# Mutations in a minibinder against a Methylobacterium type III secretion protein

The target is a type III secretion protein from Methylobacterium, possibly a single domain of it: MPARTSGAGVAYSDGSTIGEALRALLGPEAGLDADGRVRLDFRGDVTLVLECPAGAEVAFLHAAVLRSDAAEHLRSALSWNLFGLPLPGAWLAFDAPERTILLCRTVPRRCDGGQLDTILAEHLGAVATLRERFAAASGEPEAAQPFASESYTFRL

The starting design is a 91-residue minibinder: MSFAEKVIEVLEKIRDSKFSPKFEEIFDKAEEILAEYDLEIYFIAAMEVKNSDGTSIIAAFAFRPKSDKNAPFKRIRIKVSGDKVEAYLIE

Modelled complex:
């Protein structure tokens, strides 16, 4: 049931929860765990983590871009946060315990499967772009890491 | 063969297959099956599902014919639980 009921004659169709969106994409057993989290694994060694903290107005989506705590990588992340990210409304964050730079964004706490699908696809594309960008900046050969449509050429 | 007929054959082939409980191996095998029918994959994702009987892996695929970019995507779910494999169309 939608949580929203309009008495003023303006209604938005917003009956879907993130759990319902997950089930639309992945089937009836999909959902958030007891902590409000789900890990979604994709080609190219990419995991997207979706978190719905209790009481929060939004959920959070994040993915590892680079395992590093090197000063130059952190400076690049902060610099790109200003105006340089390939996905509007996202940000790079540092997960200190894991020494990992994450790409993060918010997700509406209510979305349908189509909206979630688009959000996931956008995040995957941005992760791929940023991984390539970090590889080019550091001189490491990860610039050849494929985008989703080309990921299979490097799986040997 | 029509798209609808290809979907039926893919489901049957998946149900008759053995899958490793590893994400990448599930992805590889499902992609091989879909490729036999000239189906283009749009979306591949997997997650673990835990219940009282253990851990299963769910993998979902959205696809359409390479020959028809206007076809609506179809989506299937594969569930791997030990040696058991289930596959269903997601509506």
């Amino acid at each position: 049931m939608p949580a929203r009921t309009s008495g003023a004659g303006v209604a938005y169709s917003d009956g879907s929860t993130i759990g319902e969106a997950l089930r639309a994409l992945l089937g009836p057993e999909a959902g958030l765990d007891a902590d409000g989290r789900v890990r979604l694994d994709f080609r190219g060694d990419v995991t997207l983590v979706l978190e719905c903290p209790a009481g929060a107005e939004v959920a959070f989506l994040h993915a590892a871009v680079l395992r590093s705590d090197a000063a130059e990588h952190l400076r690049s992340a902060l610099s790109w946060n200003l105006f340089g990210l390939p996905l509007p409304g996202a940000w790079l964050a540092f997960d200190a315990p894991e020494r990992t730079i994450l790409l993060c964004r918010t997700v509406p706490r209510r979305c349908d499967g189509g909206q979630l699908d688009t959000i996931l696809a956008e995040h995957l594309g941005a992760v791929a772009t940023l991984r390539e960008r970090f590889a080019a900046a550091s001189g490491e050969p990860e610039a050849a890491q494929p985008f989703a449509s080309e990921s299979y050429t490097f799986r040997l | 063969m029509s798209f609808a007929e290809k979907v039926i054959e893919v489901l049957e082939k998946i149900r008759d297959s053995k899958f490793s409980p590893k994400f990448e191996e599930i992805f590889d095998k499902a992609e091989e099956i879909l490729a036999e029918y000239d189906l283009e994959i749009y979306f591949i994702a997997a997650m673990e599902v835990k219940n009282s009987d253990g851990t299963s892996i769910i993998a979902a695929f959205a696809f359409r014919p390479k020959s028809d970019k206007n076809a609506p995507f179809k989506r299937i779910r594969i569930k791997v639980s030990g040696d058991k494999v289930e596959a269903y169309l997601i509506e």

The site on the target comprises a helix end (Arg23 to Leu26), the following loop (Gly27 to Gly31), a strand (Val38 to Arg43) and another helix carrying Asp117 and Leu120. The binder meets it mainly with its second helix and three strands. All structures are computed, and the binding verdicts come from assessing their interfaces rather than from measurement. Each design mutates the incumbent, the best binder predicted so far.

## The binder's third strand and second helix

Arg77His gives a poorer predicted binder than the starting design. On the third strand, the arginine forms a salt bridge with the target's Glu29, whereas histidine hydrogen-bonds to the backbone of target Leu25 and rests against Leu26. The pose shifts, and binder Phe43 and Ile90 leave target Phe42 and Leu26, respectively. The new contacts apparently do not repay these combined losses.

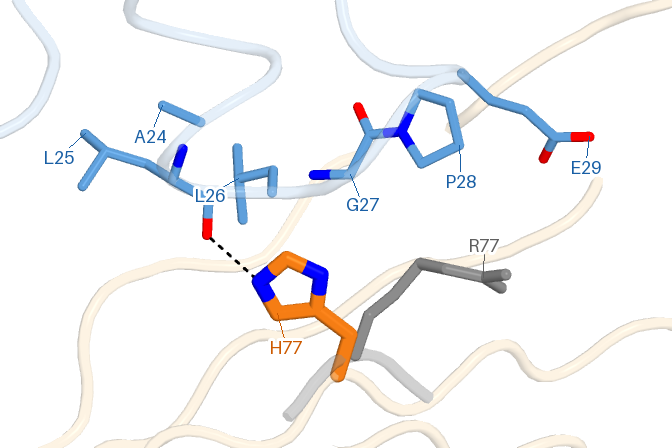
Arg77His is shown near target Leu25, Leu26 and Glu29, with the old side chain gray, the new one orange and target residues blue. Here and below, any dashes link polar atoms that lie close in one sampled model; the text counts only contacts that most of the models share.

Phe27Leu+Arg75Glu is expected to be a much weaker binder, and it yields no reliable pose. In the incumbent, Phe27 on the second helix lies against the target's Phe42 and Arg43, while Arg75 grazes its Ala24, Leu25 and Asp117. Losing the aromatic face could hurt, as could placing a negative charge near Asp117, but the effects cannot be separated.

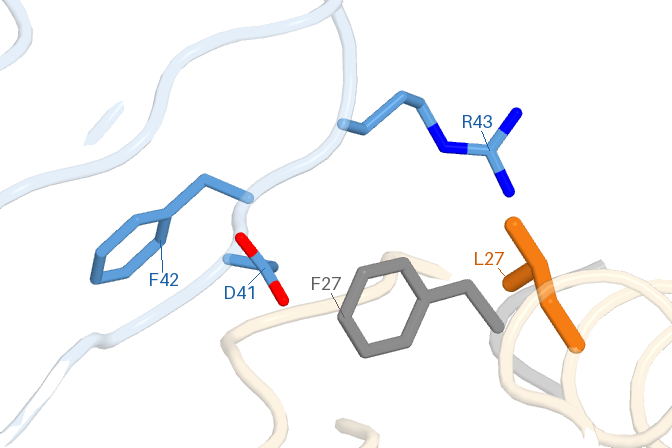
Phe27Leu is shown beside target Asp41, Phe42 and Arg43.

Asp28Glu+Ile58Phe is predicted to bind far worse, leaving the binder's placement uncertain. Asp28 normally pairs with the target's Arg43, and Ile58, on the second strand, sits against its Leu26. Both mutations preserve chemical character while adding size, which suggests that at least one position has little room to spare.

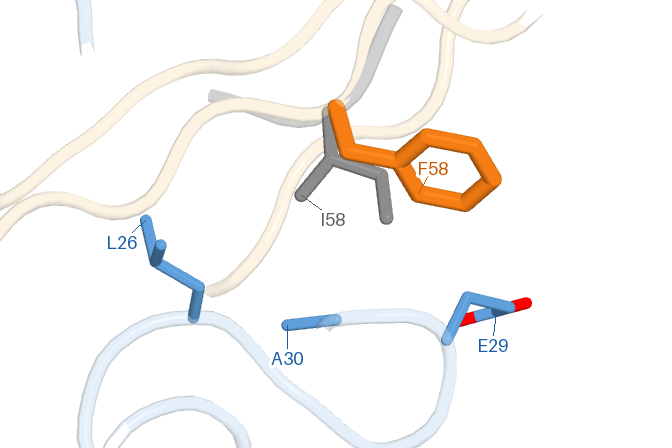
Ile58Phe, overlaid on the earlier design's pose, is shown with target Leu26, Glu29 and Ala30.

## The binder's sheet and the target's strand

With Asp16Leu+Met47Ala, the design is expected to be a weaker binder. Position 16, in the first helix, has no consistent target contact with either residue. Met47 reaches from the first strand to the target's Leu26, Ala30, Val38 and Leu40, while alanine only brushes Leu26, Arg39 and Leu40. Although binder Arg77 gains contact with Leu26, the uncovered hydrophobic patch is the likelier influence.

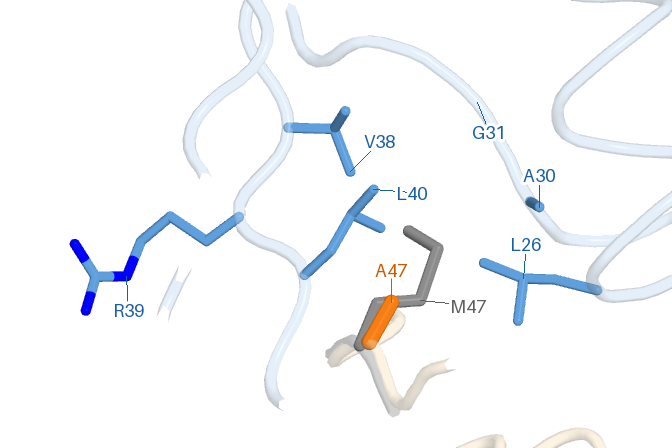
Met47Ala is shown among target Leu26, Ala30, Val38 and Leu40.

Ala45Val+Ile58Arg also makes a poorer predicted binder. Valine keeps alanine's contact with target Phe42 and adds Leu40, while arginine stays against target Leu26 and forms a salt bridge with Glu29. However, binder Arg77 loses its own bridge to Glu29, and binder Ala60 and Ile90 come away from Leu26. The design seems to exchange one ion pair for another while loosening the hydrophobic cover.

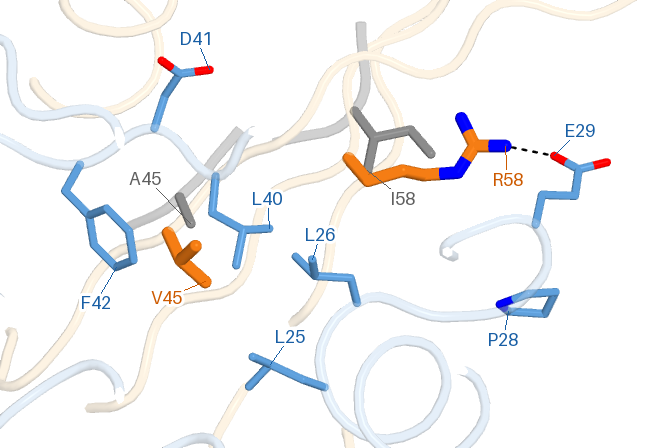
Ala45Val and Ile58Arg are shown with target Leu26, Glu29, Leu40 and Phe42.

For Ala46Leu+Arg75Lys, predicted binding is much worse. Position 46 retains its backbone hydrogen bond with the target's Asp41, and Lys75 turns a glancing contact with target Asp117 into a salt bridge. Binder Val49 does lose contact with target Glu29, but the contacts do not explain so large a decline.

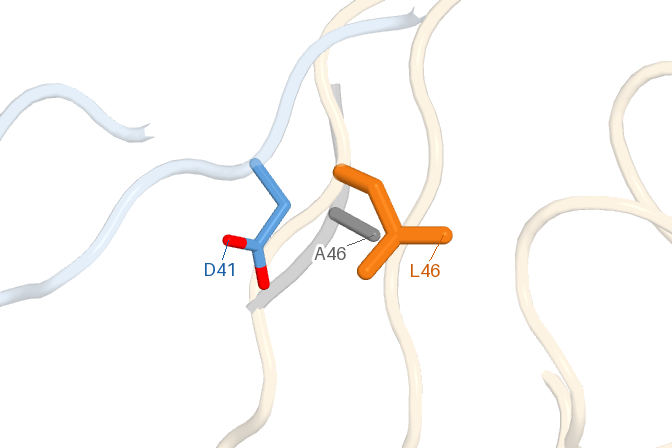
Ala46Leu is shown next to target Asp41.

Glu24Asp+Arg75Phe is predicted to bind worse. Glu24 forms a salt bridge with the target's Arg43 that the shorter aspartate does not maintain, and Phe75 finds no lasting partner. The binder also moves: its Arg77 trades target Glu29 for Ala24, Leu26 and Gly27, and its Ala60 and Ile90 leave Leu26. Either mutation could be behind the shift.

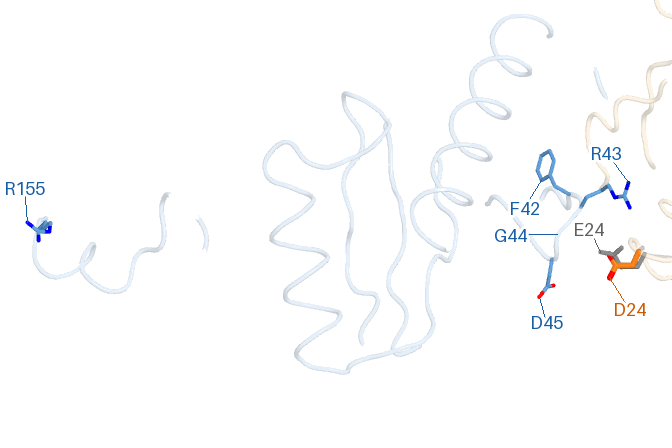
Glu24Asp is shown near target Phe42, Arg43 and Asp45.

Ala60Trp alone produces a far poorer predicted binder, for which no dependable pose emerges. Ala60 lies on the second strand, directly against the target's Leu26. Where a methyl group already reaches the target, an indole ring probably has nowhere to go without forcing the surfaces apart.

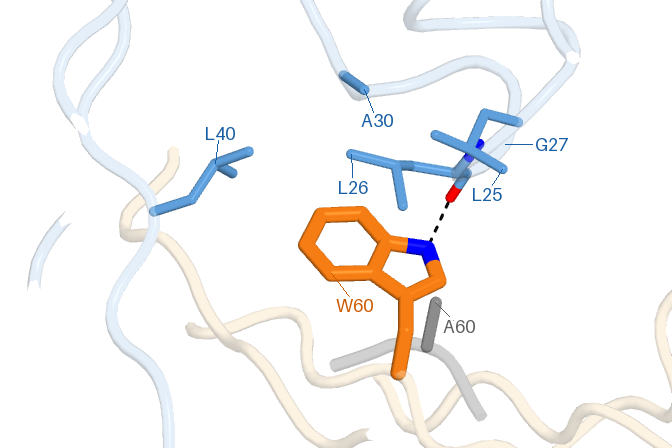
Ala60Trp is shown with target Leu25, Leu26 and Leu40.

## The binder's first strand and the surrounding contacts

Ile44Leu is expected to be a weaker binder. The isoleucine only skims the target's Phe42 and Arg43, and leucine similarly skims Phe42 and Asp117. These faint contacts explain little. Beta-branched residues generally suit strands better, so the cost may lie within the binder.

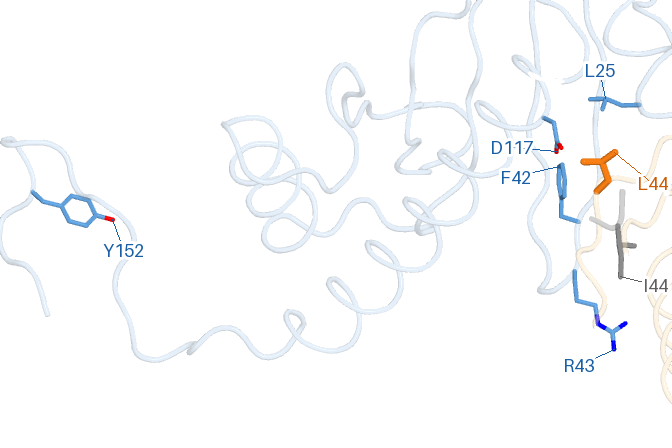
Ile44Leu is shown near target Phe42, Arg43 and Asp117.

The pair Tyr42Glu+Phe43Trp is predicted to bind worse. Binder Tyr42 rests on the target's Asp117, whereas glutamate, which shares that residue's charge, makes no persistent contact. Trp43 gives up the phenylalanine's contact with target Phe42, lying instead against Leu25 and Asp117 and hydrogen-bonding to the latter. The pose shifts, and neither mutation can be blamed alone.

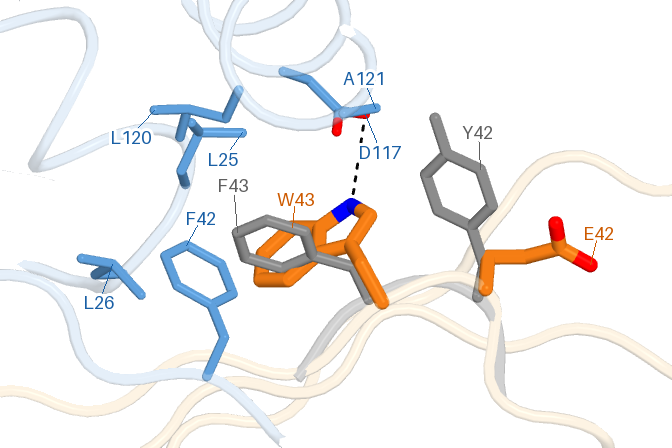
Phe43Trp and Tyr42Glu are shown with target Leu25, Phe42 and Asp117.

Tyr42Ala+Met47Ala is expected to be a far weaker binder, with no trustworthy model of the complex. It strips away both the ring that meets target Asp117 and the side chain that covers the patch around target Leu26 and Val38. Met47Ala was less damaging alongside Asp16Leu, which suggests that Tyr42 contributes in its own right.

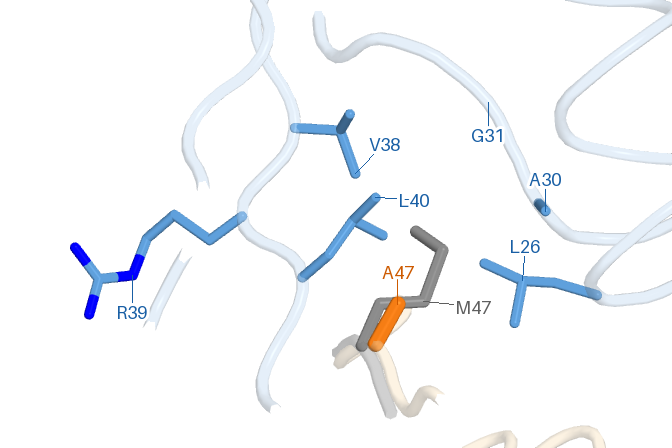
Met47Ala is shown facing target Leu26, Ala30, Val38 and Leu40.

Glu24Asp+Ala60Leu likewise gives a much poorer predicted binder without a credible pose. It shortens an acid that pairs with target Arg43 and enlarges the alanine facing target Leu26. Since Glu24Asp still allowed a pose when combined with Arg75Phe, crowding at position 60 is a plausible cause, consistent with Ala60Trp.

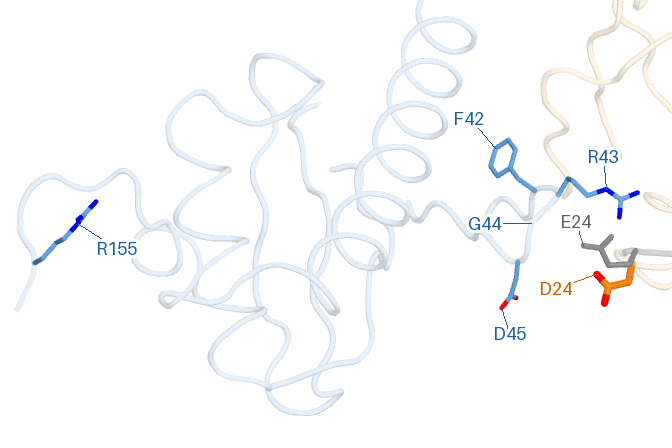
Glu24Asp is shown beside target Arg43 and its neighbors Phe42 and Gly44.

## The surface around the target's Leu26

Ile58Asp+Arg77Pro is predicted to bind much worse, and its position on the target is unresolved. Aspartate replaces the hydrophobic contact with target Leu26 by a negative charge near Glu29. Proline removes the salt bridge to Glu29 and, lacking an amide hydrogen, may disturb the binder's third strand. Either change could suffice.

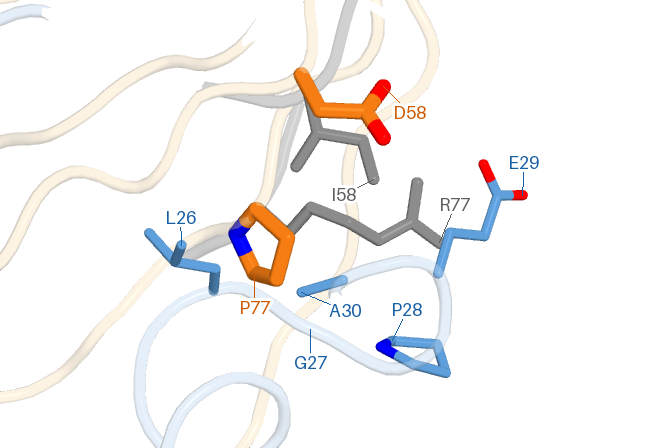
Arg77Pro and Ile58Asp are shown along the target's Leu26 to Ala30 segment.

Phe43Gln+Ala45Met is expected to be a much stronger binder and becomes the incumbent. Glutamine hydrogen-bonds to the target's Asp117, where phenylalanine lay against its Phe42. Ala45 also touched Phe42, but methionine extends to target Leu25, Leu26 and Leu120 as well. Binder Arg77 gains contact with Leu26, while binder Met47 and Val49 lose target Leu40 and Glu29, respectively.

The long, flexible methionine plausibly fills a hydrophobic hollow that alanine and valine cannot span. Trp43 also bonded to Asp117 without a predicted gain, so that bond alone seems an incomplete explanation. Still, neither mutation is tested by itself.

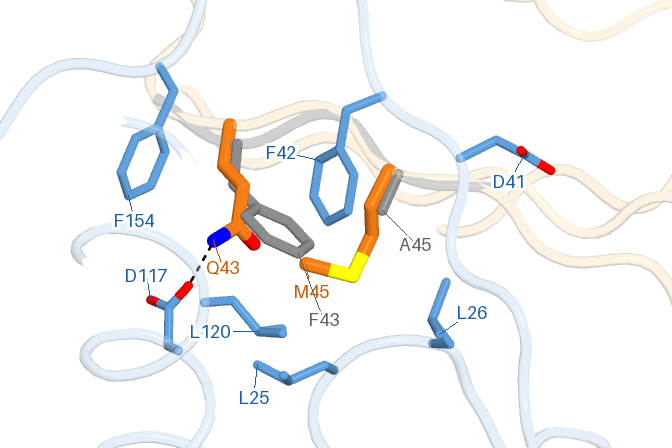
Ala45Met and Phe43Gln are shown with target Leu25, Leu26, Phe42, Asp117 and Leu120.

Added to this incumbent, Arg77Tyr gives a better predicted binder and is carried forward. Tyrosine abandons the salt bridge with target Glu29 but keeps the contact with Leu26 and spreads across Gly27 and Pro28. Binder Ile90 gains contact with Gly27, while binder Ile58 loses Glu29. A broad ring against this loop appears to be worth more than the ion pair. The smaller histidine did not achieve that coverage, although it was tried in a different background.

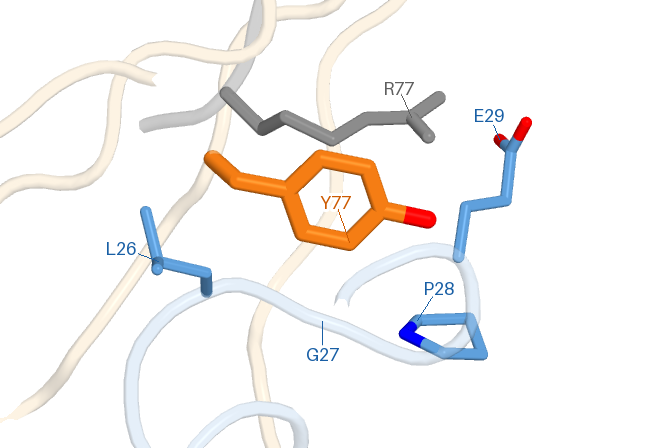
Arg77Tyr is shown against target Leu26, Gly27, Pro28 and Glu29.

## The complete interface

The best design overall carries Phe43Gln+Ala45Met+Arg77Tyr and is predicted to bind far better than the start, with a confidently modelled interface: MSFAEKVIEVLEKIRDSKFSPKFEEIFDKAEEILAEYDLEIYQIMAMEVKNSDGTSIIAAFAFRPKSDKNAPFKRIYIKVSGDKVEAYLIE

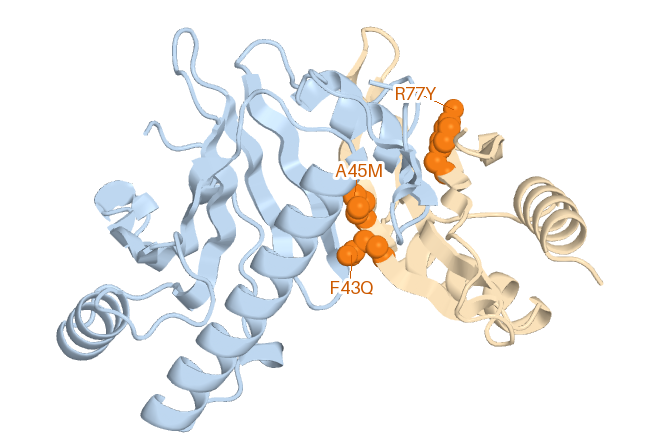
The final complex is shown with the target pale blue, the binder pale orange and the side chains that differ from the start as orange spheres.

The predictions favor close hydrophobic coverage of the target's Leu26 and Phe42. On the binder, this means long, flexible side chains at Met45 and Met47, an aliphatic one at Ile58, a small one at Ala60 and a broad aromatic at Tyr77, supported by Ile90. Binder Phe27 and Gln43 also meet target Phe42 in the final model, so the glutamine's hydrogen bond to Asp117 may be less constant than the packing around it.

Around this center, the favored design holds the target's Asp41 with binder Phe23 and the backbone of Ala46. Acidic Asp28 and Glu31 pair with target Arg43, basic Lys79 pairs with target Glu29, and Tyr42 and Arg75 meet target Asp117.

The predictions argue most directly against bulk at binder position 60 and leucine at 44. Paired mutations also caution against truncating Tyr42 or Met47, shortening Glu24, enlarging Ala46, replacing Ile58, putting proline at 77 or placing acids near target Glu29 and Asp117. A new salt bridge does not by itself promise better predicted binding, and the improved designs both extend their packing over the target's nonpolar surface.